An arginine projects from a helix of the target, an Rrf2 family transcriptional regulator from Haloarculaceae, at a site that also takes in short strands and a loop rich in glycine and proline. The binder was an antibody Fv. All structures were modelled, and every effect on binding described here came from computation rather than experiment.

Target sequence: MSSIELTPSQKTILQELINLYRESESAVKGEDIASKVDRNPGTIRNQMQSLKALQLVEGVPGPKGGYKPTATAYDTL

Starting binder: VH: QVQLVQSGAEVKKPGASVKVSCKASGYTFTDSAIHWVRQAPGQGLEWMGYIDADTGATEYNQKFKDRVTMTRDTSTSTVYMELSSLRSEDTAVYYCARDDIFDNSLDYWGQGTLVTVSS VL: DVVMTQSPLSLPVTLGQPASISCRSSQSLVDKNGNNVLHWFQQRPGQSPRRLIYKASNRASGVPDRFSGSGSGTDFTLKISRVEAEDVGVYYCSQFYEFPLTFGGGTKVEIK

A model of the two together, with the target as the first chain:
Amino acid sequence: MSSIELTPSQKTILQELINLYRESESAVKGEDIASKVDRNPGTIRNQMQSLKALQLVEGVPGPKGGYKPTATAYDTL
Amino acid sequence: QVQLVQSGAEVKKPGASVKVSCKASGYTFTDSAIHWVRQAPGQGLEWMGYIDADTGATEYNQKFKDRVTMTRDTSTSTVYMELSSLRSEDTAVYYCARDDIFDNSLDYWGQGTLVTVSS
Amino acid sequence: DVVMTQSPLSLPVTLGQPASISCRSSQSLVDKNGNNVLHWFQQRPGQSPRRLIYKASNRASGVPDRFSGSGSGTDFTLKISRVEAEDVGVYYCSQFYEFPLTFGGGTKVEIK
Repeated sequence: MSSIELTPSQKTILQELINLYRESESAVKGEDIASKVDRNPGTIRNQMQSLKALQLVEGVPGPKGGYKPTATAYDTL
Repeated sequence: QVQLVQSGAEVKKPGASVKVSCKASGYTFTDSAIHWVRQAPGQGLEWMGYIDADTGATEYNQKFKDRVTMTRDTSTSTVYMELSSLRSEDTAVYYCARDDIFDNSLDYWGQGTLVTVSS
Repeated sequence: DVVMTQSPLSLPVTLGQPASISCRSSQSLVDKNGNNVLHWFQQRPGQSPRRLIYKASNRASGVPDRFSGSGSGTDFTLKISRVEAEDVGVYYCSQFYEFPLTFGGGTKVEIK
């Protein structure tokens, strides 16, 4: 078993999600996160999957969907 | 690779119900929602609703709200769409399609299931 | 409901020539972050729909670069720079801006 700490990239992405969510108070599209951090969308997609598996983000489908930070995300940063 | 495989064609009489399945593979099922879109013969595409594969939460097009039920089974990575009180105008090909949470579009589609409603 | 209007409904094209399909929405599809939440799908004869373009201008994986999308707000265009035989089919635009999701009526591309 290995313990996974957030990489610097994961911390940046999670913090940006929190900032965007706080600003809009609505779920944040994955491509909006990628645009904000100026990174390849495919890379961000993979990292969002990892953050979701760590229960630091949750996903919401549909037109008003996207990602939201969990309570744990705030405690981890 | 992502794949959505649907159950086979059905022939039903008016007033009956039909239940179509959509089995997902090649990705984490609970990272998605599954939408249902139908296409009457020679016609365009009509959105019916979706189900969140993780939570089971649904959103239905108001046109079908009283007749449609969507469910999922996470242990088999399968979504079901049941349409009741069938009419001849429900004759259509029914598609399931994946809503990938990241970009929220229908990126992969099942092969379609023809449902024919005739007396 | 957001109404999606496509033109033309039928588009006969000579092989190797360009094709252009128009899609207009009854309201702006620009979300809070400036994204145009408009997608294009291709349906070849006897096949299920396939995503071509998402968010107005992003080509989906595996889609040839002869396909491009443009436009903003309420007016959108799908272009095929050089039509090939395998491009025959019906093309649909769709909005994912709000529920219910709605599609254009389709544009049938055929070789003349």

Binder residues are marked HC (heavy chain) or LC (light chain) and numbered sequentially along each chain, not by an antibody scheme. Unmarked residues belong to the target.

The mutant containing HC D31N + LC V37Q was predicted to bind more tightly than the starting design. In CDR-H1, HC Asp31 had formed a salt bridge with Lys52, whereas the asparagine only brushed Gln49 and Lys52. LC position 37 made no lasting contact either way, so the contacts did not explain the gain. This mutant became the current lead.

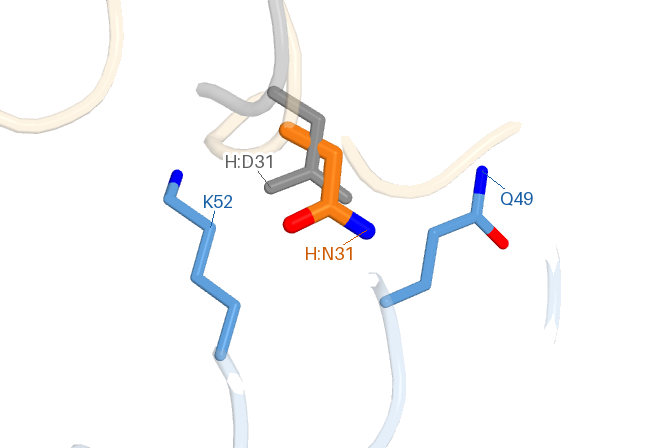
HC D31N near Gln49 and Lys52, with the old side chain in gray, the new one in orange and target residues in blue. Dashes in these pictures mark polar contacts in a single prediction; the text follows the consensus of the predictions, so the two can differ.

With HC I101V + LC F96Y + LC L101R, computed binding was about unchanged. The shorter valine in CDR-H3 kept Gly59 and Gly66 but lost Pro61 and Tyr67. In CDR-L3, the tyrosine settled against Gly62 and Pro63, while the arginine gave up the leucine's contact with Pro63. Gains and losses may have cancelled, and the current lead stayed.

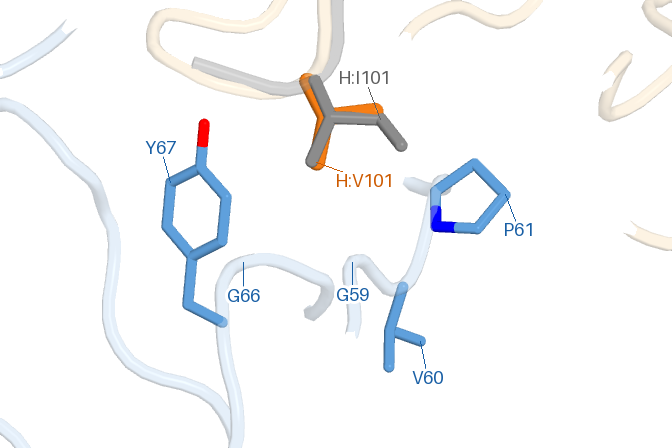
HC I101V beside Gly59, Pro61, Gly66 and Tyr67.

The HC D100N + HC N104V mutant was modelled as binding less tightly than the current lead. Neutralizing HC Asp100 removed its salt bridge with Arg45, the helix arginine, and the valine replaced a hydrogen bond to Lys29 with simple packing. Either polar loss in CDR-H3 could have been responsible.

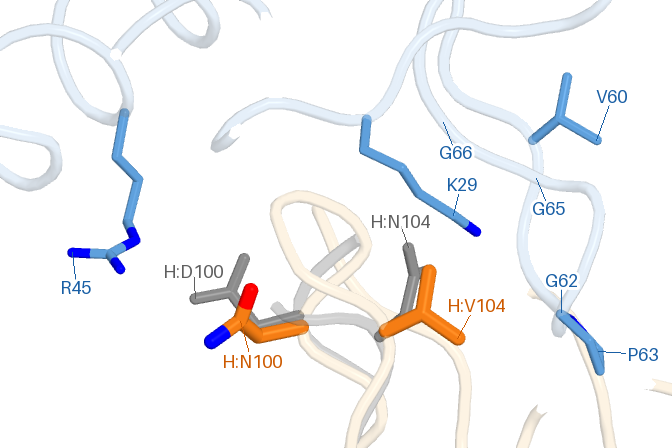
HC N104V and HC D100N with Lys29, Arg45 and the Val60 to Gly66 stretch.

HC D52M + HC D103Q appeared detrimental to predicted binding. The methionine in CDR-H2 lay against Pro61, as the aspartate had. The glutamine escaped HC Asp103's unfavorable closeness to Glu31 but also lost its salt bridge with Arg45, which may have mattered more.

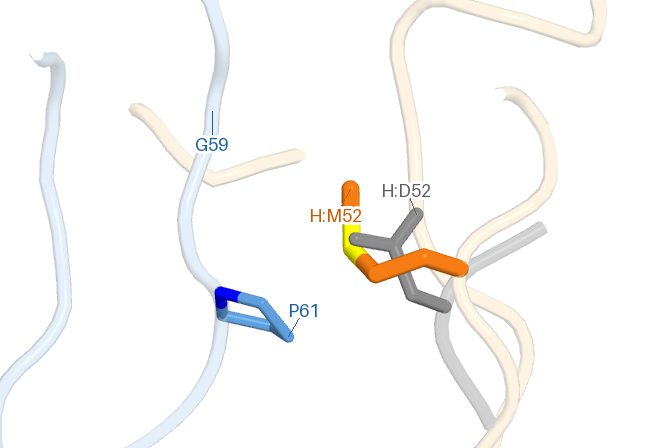
HC D52M beside Gly59 and Pro61.

HC D52S + HC F102V + LC K55T was predicted to harm binding. HC Phe102, in CDR-H3, had filled a pocket lined by Gly30, Glu31, Pro41, Ile44, Arg45 and Tyr67, and valine reached only Arg45 and Tyr67. The serine drew back from Pro61, and the threonine in CDR-L2 lost the lysine's salt bridge with Glu31, so no single cause stood out.

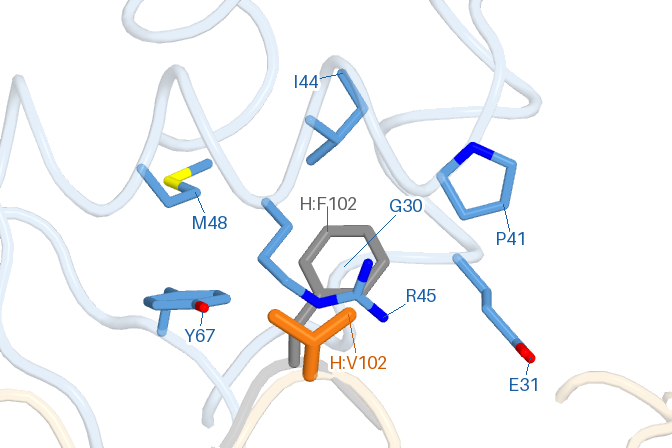
HC F102V among Gly30, Glu31, Pro41, Ile44, Arg45 and Tyr67.

Computed binding after HC F102L alone was much weaker. Leucine also retained only Arg45 and Tyr67. Hydrophobicity by itself therefore seemed insufficient, and the pocket probably needed the reach and flat face of the aromatic ring.

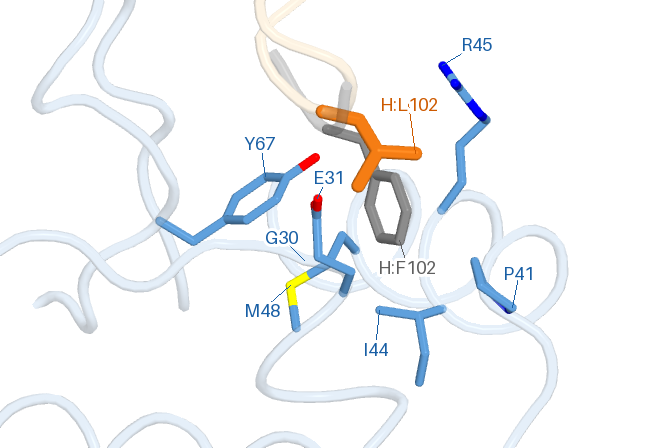
HC F102L among Gly30, Glu31, Pro41, Ile44, Arg45 and Tyr67.

The mutant carrying HC N31Y + HC F102I + LC F96W was predicted to bind far more loosely. The tyrosine lay along Gln49 and Lys52 and hydrogen-bonded to the Gln49 backbone, and the tryptophan met Gly62. Isoleucine, however, left the same pocket walls untouched as leucine had, the likeliest reason for the drop.

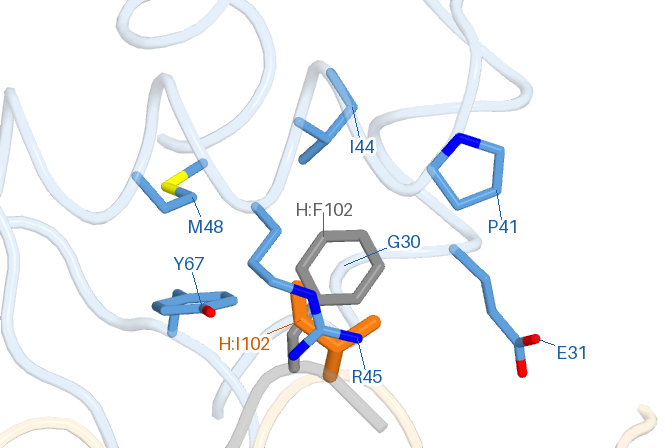
HC F102I among Gly30, Glu31, Pro41, Ile44, Arg45 and Tyr67.

For HC Y50V + HC F102V + LC F96I, the computed outcome was a steep decline. Aliphatic side chains replaced the ring against Pro61, the ring in the pocket and the ring near Pro63. The complex could not be modelled reliably, so the new contacts and each substitution's share remained unknown.

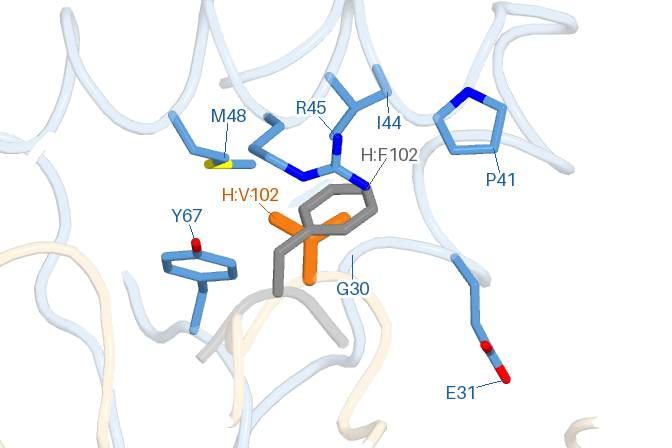
HC F102V with Gly30, Glu31, Pro41, Ile44, Arg45 and Tyr67.

The HC N31Y mutant bound about as tightly as the current lead in the model. The ring rested on Gln49 and Lys52, which asparagine had only grazed, but neighboring HC Thr30 lost its backbone hydrogen bond to Lys52. The extra packing brought no net benefit, and the substitution was not kept.

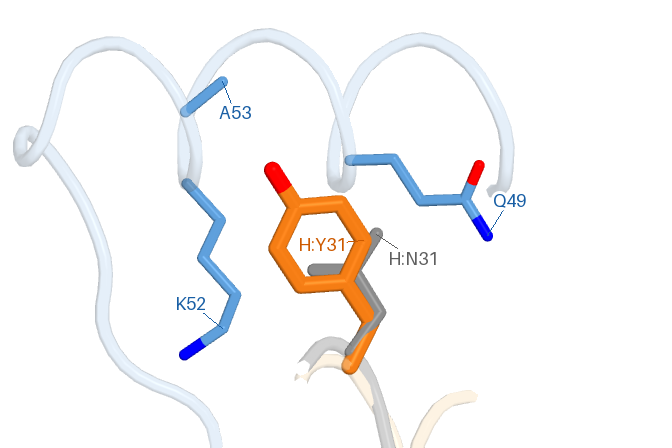
HC N31Y beside Gln49, Lys52 and Ala53.

HC D99N + LC Y97V + LC L101Y appeared unfavorable for computed binding. HC Asp99, in CDR-H3, had hydrogen-bonded to the Gly62 backbone, and asparagine, a weaker acceptor, did not. The bond from HC Asn104 to Lys29 also disappeared. The light-chain contacts with Pro63 changed little, suggesting that the lost hydrogen bonds were the cost.

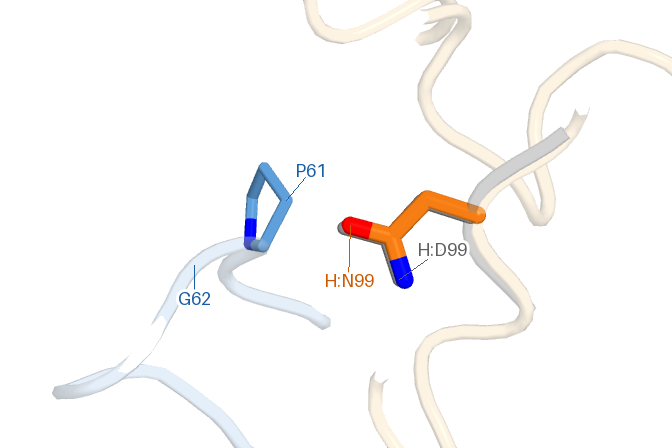
HC D99N beside Pro61 and Gly62.

HC N31H + HC D54S + HC F102L was predicted to be highly damaging. It removed both the pocket ring and the acid that had paired HC Asp54 with Lys52. No trustworthy binding geometry emerged, although HC F102L had already produced a large drop alone.

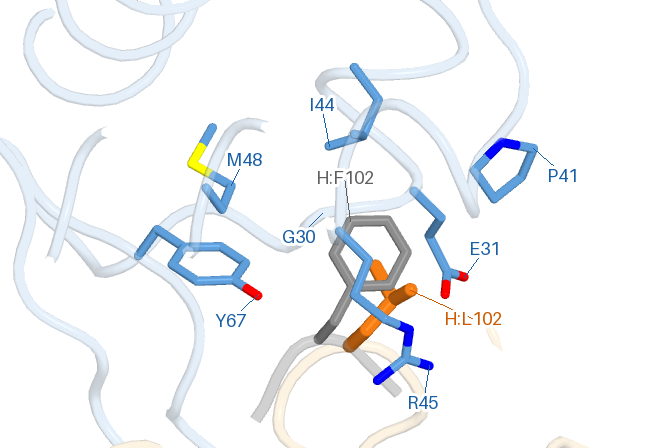
HC F102L with Gly30, Glu31, Pro41, Ile44, Arg45 and Tyr67.

Modelled binding after HC D54I + HC I101V was weaker. This time the valine preserved the isoleucine's contacts and added Val60. The new isoleucine in CDR-H2 could not replace the salt bridge with Lys52 and made no persistent contact, making it the more probable culprit.

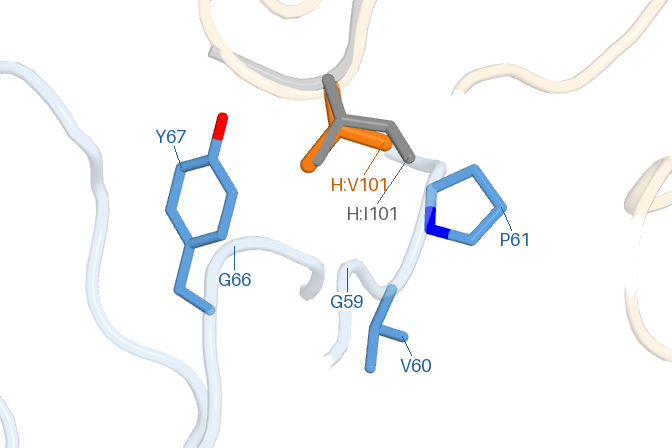
HC I101V beside Gly59, Val60, Pro61, Gly66 and Tyr67.

The mutant containing LC N35K had essentially unchanged predicted binding. A lysine in CDR-L1 might have paired with Asp32, but it only skimmed that residue, like the asparagine before it. Placing an opposite charge nearby was not enough to form a salt bridge.

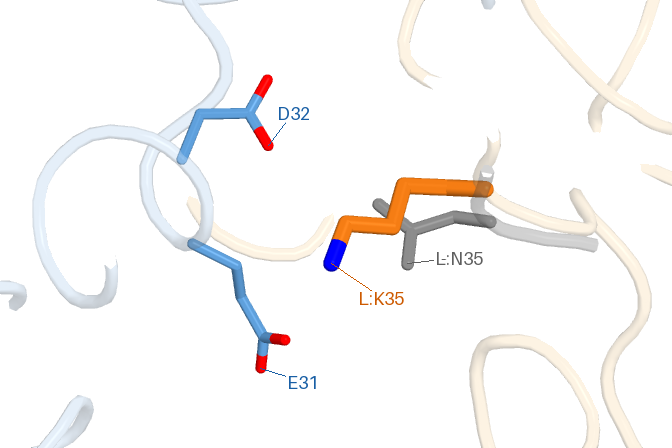
LC N35K near Glu31 and Asp32.

With HC N31Q + LC E98F, the computed outcome was no real change. The longer glutamine reached Gln49 and hydrogen-bonded to its backbone, while LC position 98 stayed at the fringe of Pro63. Added packing elsewhere, against Val60, Gly62 and Gly65, did not lift the mutant above the current lead.

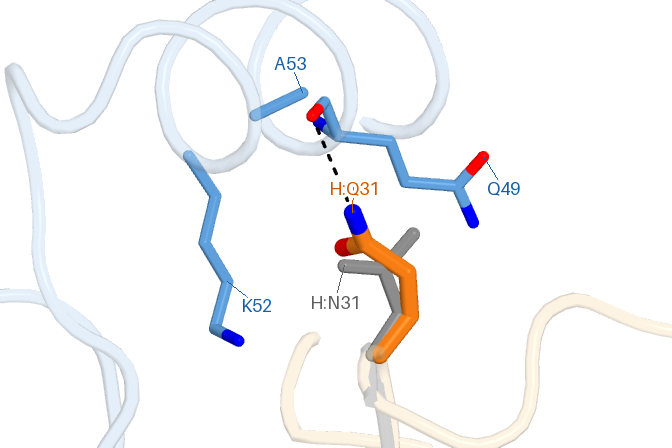
HC N31Q beside Gln49, Lys52 and Ala53.

The HC N104Y + LC F96L + LC Y97G mutant was expected to bind less tightly than the current lead. The tyrosine leaned on Lys29 and Gly62 but, like the earlier valine, lacked the asparagine's hydrogen bond. CDR-L3 also lost rings that had only grazed the target but may have supported the loop's shape.

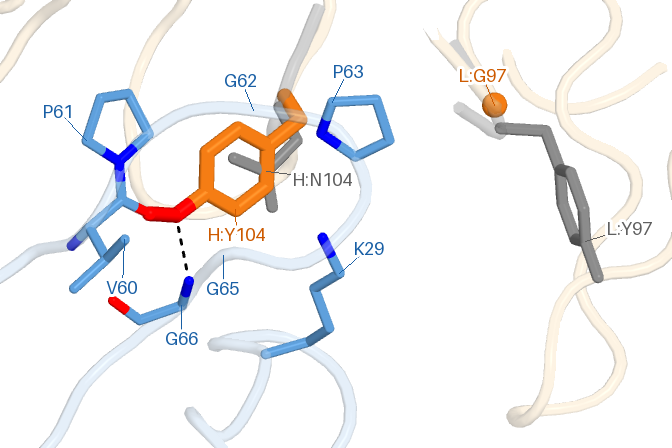
HC N104Y and LC Y97G with Lys29 and the Val60 to Gly66 stretch.

HC L106I appeared beneficial to predicted binding. Neither side chain at this CDR-H3 position held a contact with the target, so the effect was presumably indirect, perhaps a repositioning of the loop by the β-branched isoleucine. HC Phe102 gained Met48 and lost Glu31, HC Ile101 lost Gly66, and LC Phe96 closed on Pro63. This mutant became the current lead.

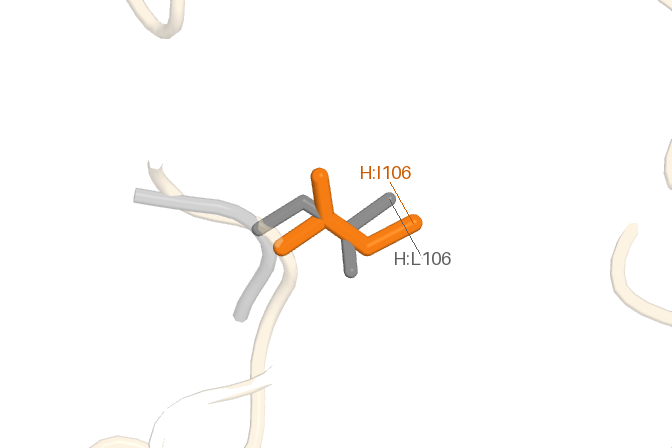
HC L106I, with no target residue near enough to be drawn.

Applied to this lead, HC D100V was predicted to be detrimental. Valine abolished the salt bridge with Arg45 and offered no contact in return, and HC Asn31 lost a hydrogen bond to Lys52. Together with the earlier asparagine, this single substitution argued that the position needed its negative charge.

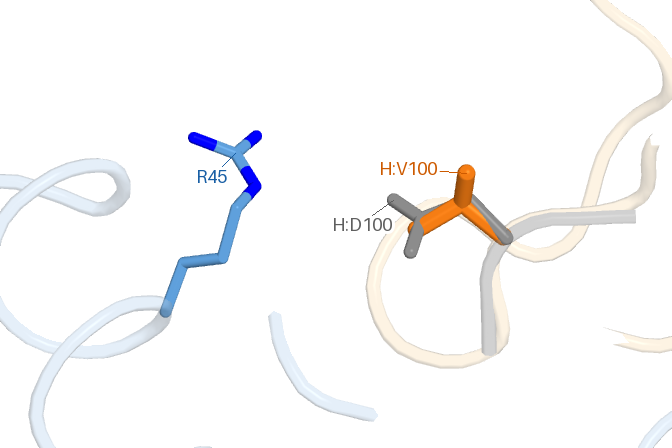
HC D100V near Arg45.

Computed binding after HC D99E + LC F96Y + LC L101P was stronger. In the current lead, HC Asp99 had only hovered near Pro61 and Gly62, whereas the longer glutamate lay against Pro61 and hydrogen-bonded to the Gly62 backbone. HC Asn104 gained bonds to the Val60 and Gly66 backbones, and HC Phe102 traded Met48 back for Glu31. The tyrosine kept the phenylalanine's contacts with Gly62 and Pro63, while the proline gave up Pro63. Better backbone bonding was a plausible cause, though no substitution was tested alone. All three were kept.

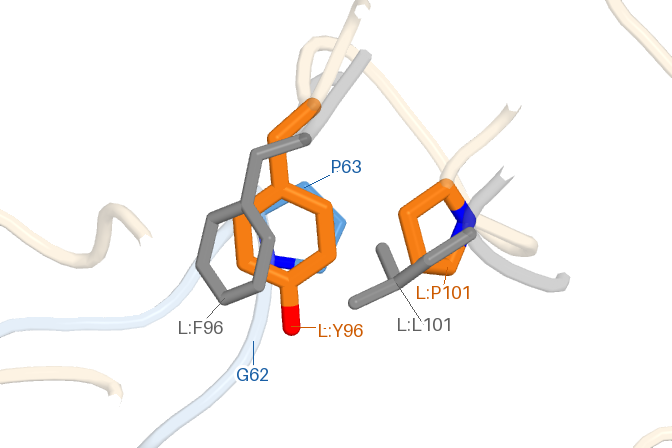
LC F96Y and LC L101P near Gly62 and Pro63.

That mutant was the best design overall, with a confidently modelled interface and far stronger predicted binding than the start. It carried HC D31N + HC D99E + HC L106I + LC V37Q + LC F96Y + LC L101P.

Final binder: VH: QVQLVQSGAEVKKPGASVKVSCKASGYTFTNSAIHWVRQAPGQGLEWMGYIDADTGATEYNQKFKDRVTMTRDTSTSTVYMELSSLRSEDTAVYYCAREDIFDNSIDYWGQGTLVTVSS VL: DVVMTQSPLSLPVTLGQPASISCRSSQSLVDKNGNNQLHWFQQRPGQSPRRLIYKASNRASGVPDRFSGSGSGTDFTLKISRVEAEDVGVYYCSQYYEFPPTFGGGTKVEIK

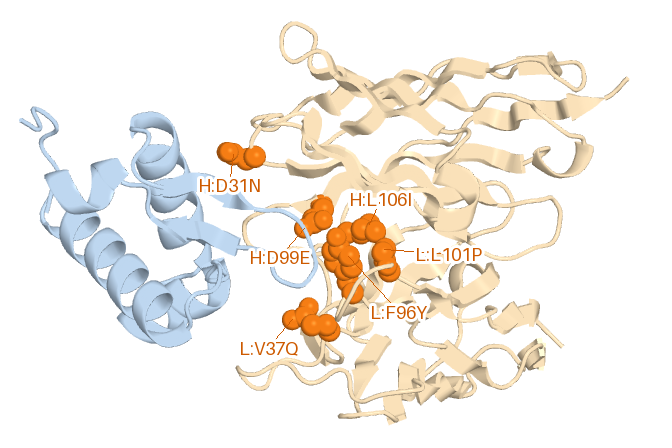
The whole final complex, with the target in pale blue, the binder in pale orange and side chains that differ from the start as orange spheres.

Above all, the predictions favored phenylalanine at HC 102, filling the pocket between Gly30, Pro41, Ile44, Arg45 and Tyr67, and an acid at HC 100 paired with Arg45. With less certainty, because they were changed only in combinations, they favored retaining HC Asp54 opposite Lys52, LC Lys55 opposite Glu31, and HC Asp103. The glycine-rich loop appeared to suit side chains that bond to its backbone, namely glutamate at HC 99 and asparagine at HC 104, along with hydrophobic packing from HC Ile101 and rings against Pro61 and Pro63.

Isoleucine was preferred to leucine at HC 106, away from the target, while HC 31 and LC 35 tolerated change without reward. The changes to avoid, by these predictions, were aliphatic replacements for the pocket ring, neutralizing the acids facing Arg45 and Lys52, and trading CDR-H3 hydrogen bonds for packing alone.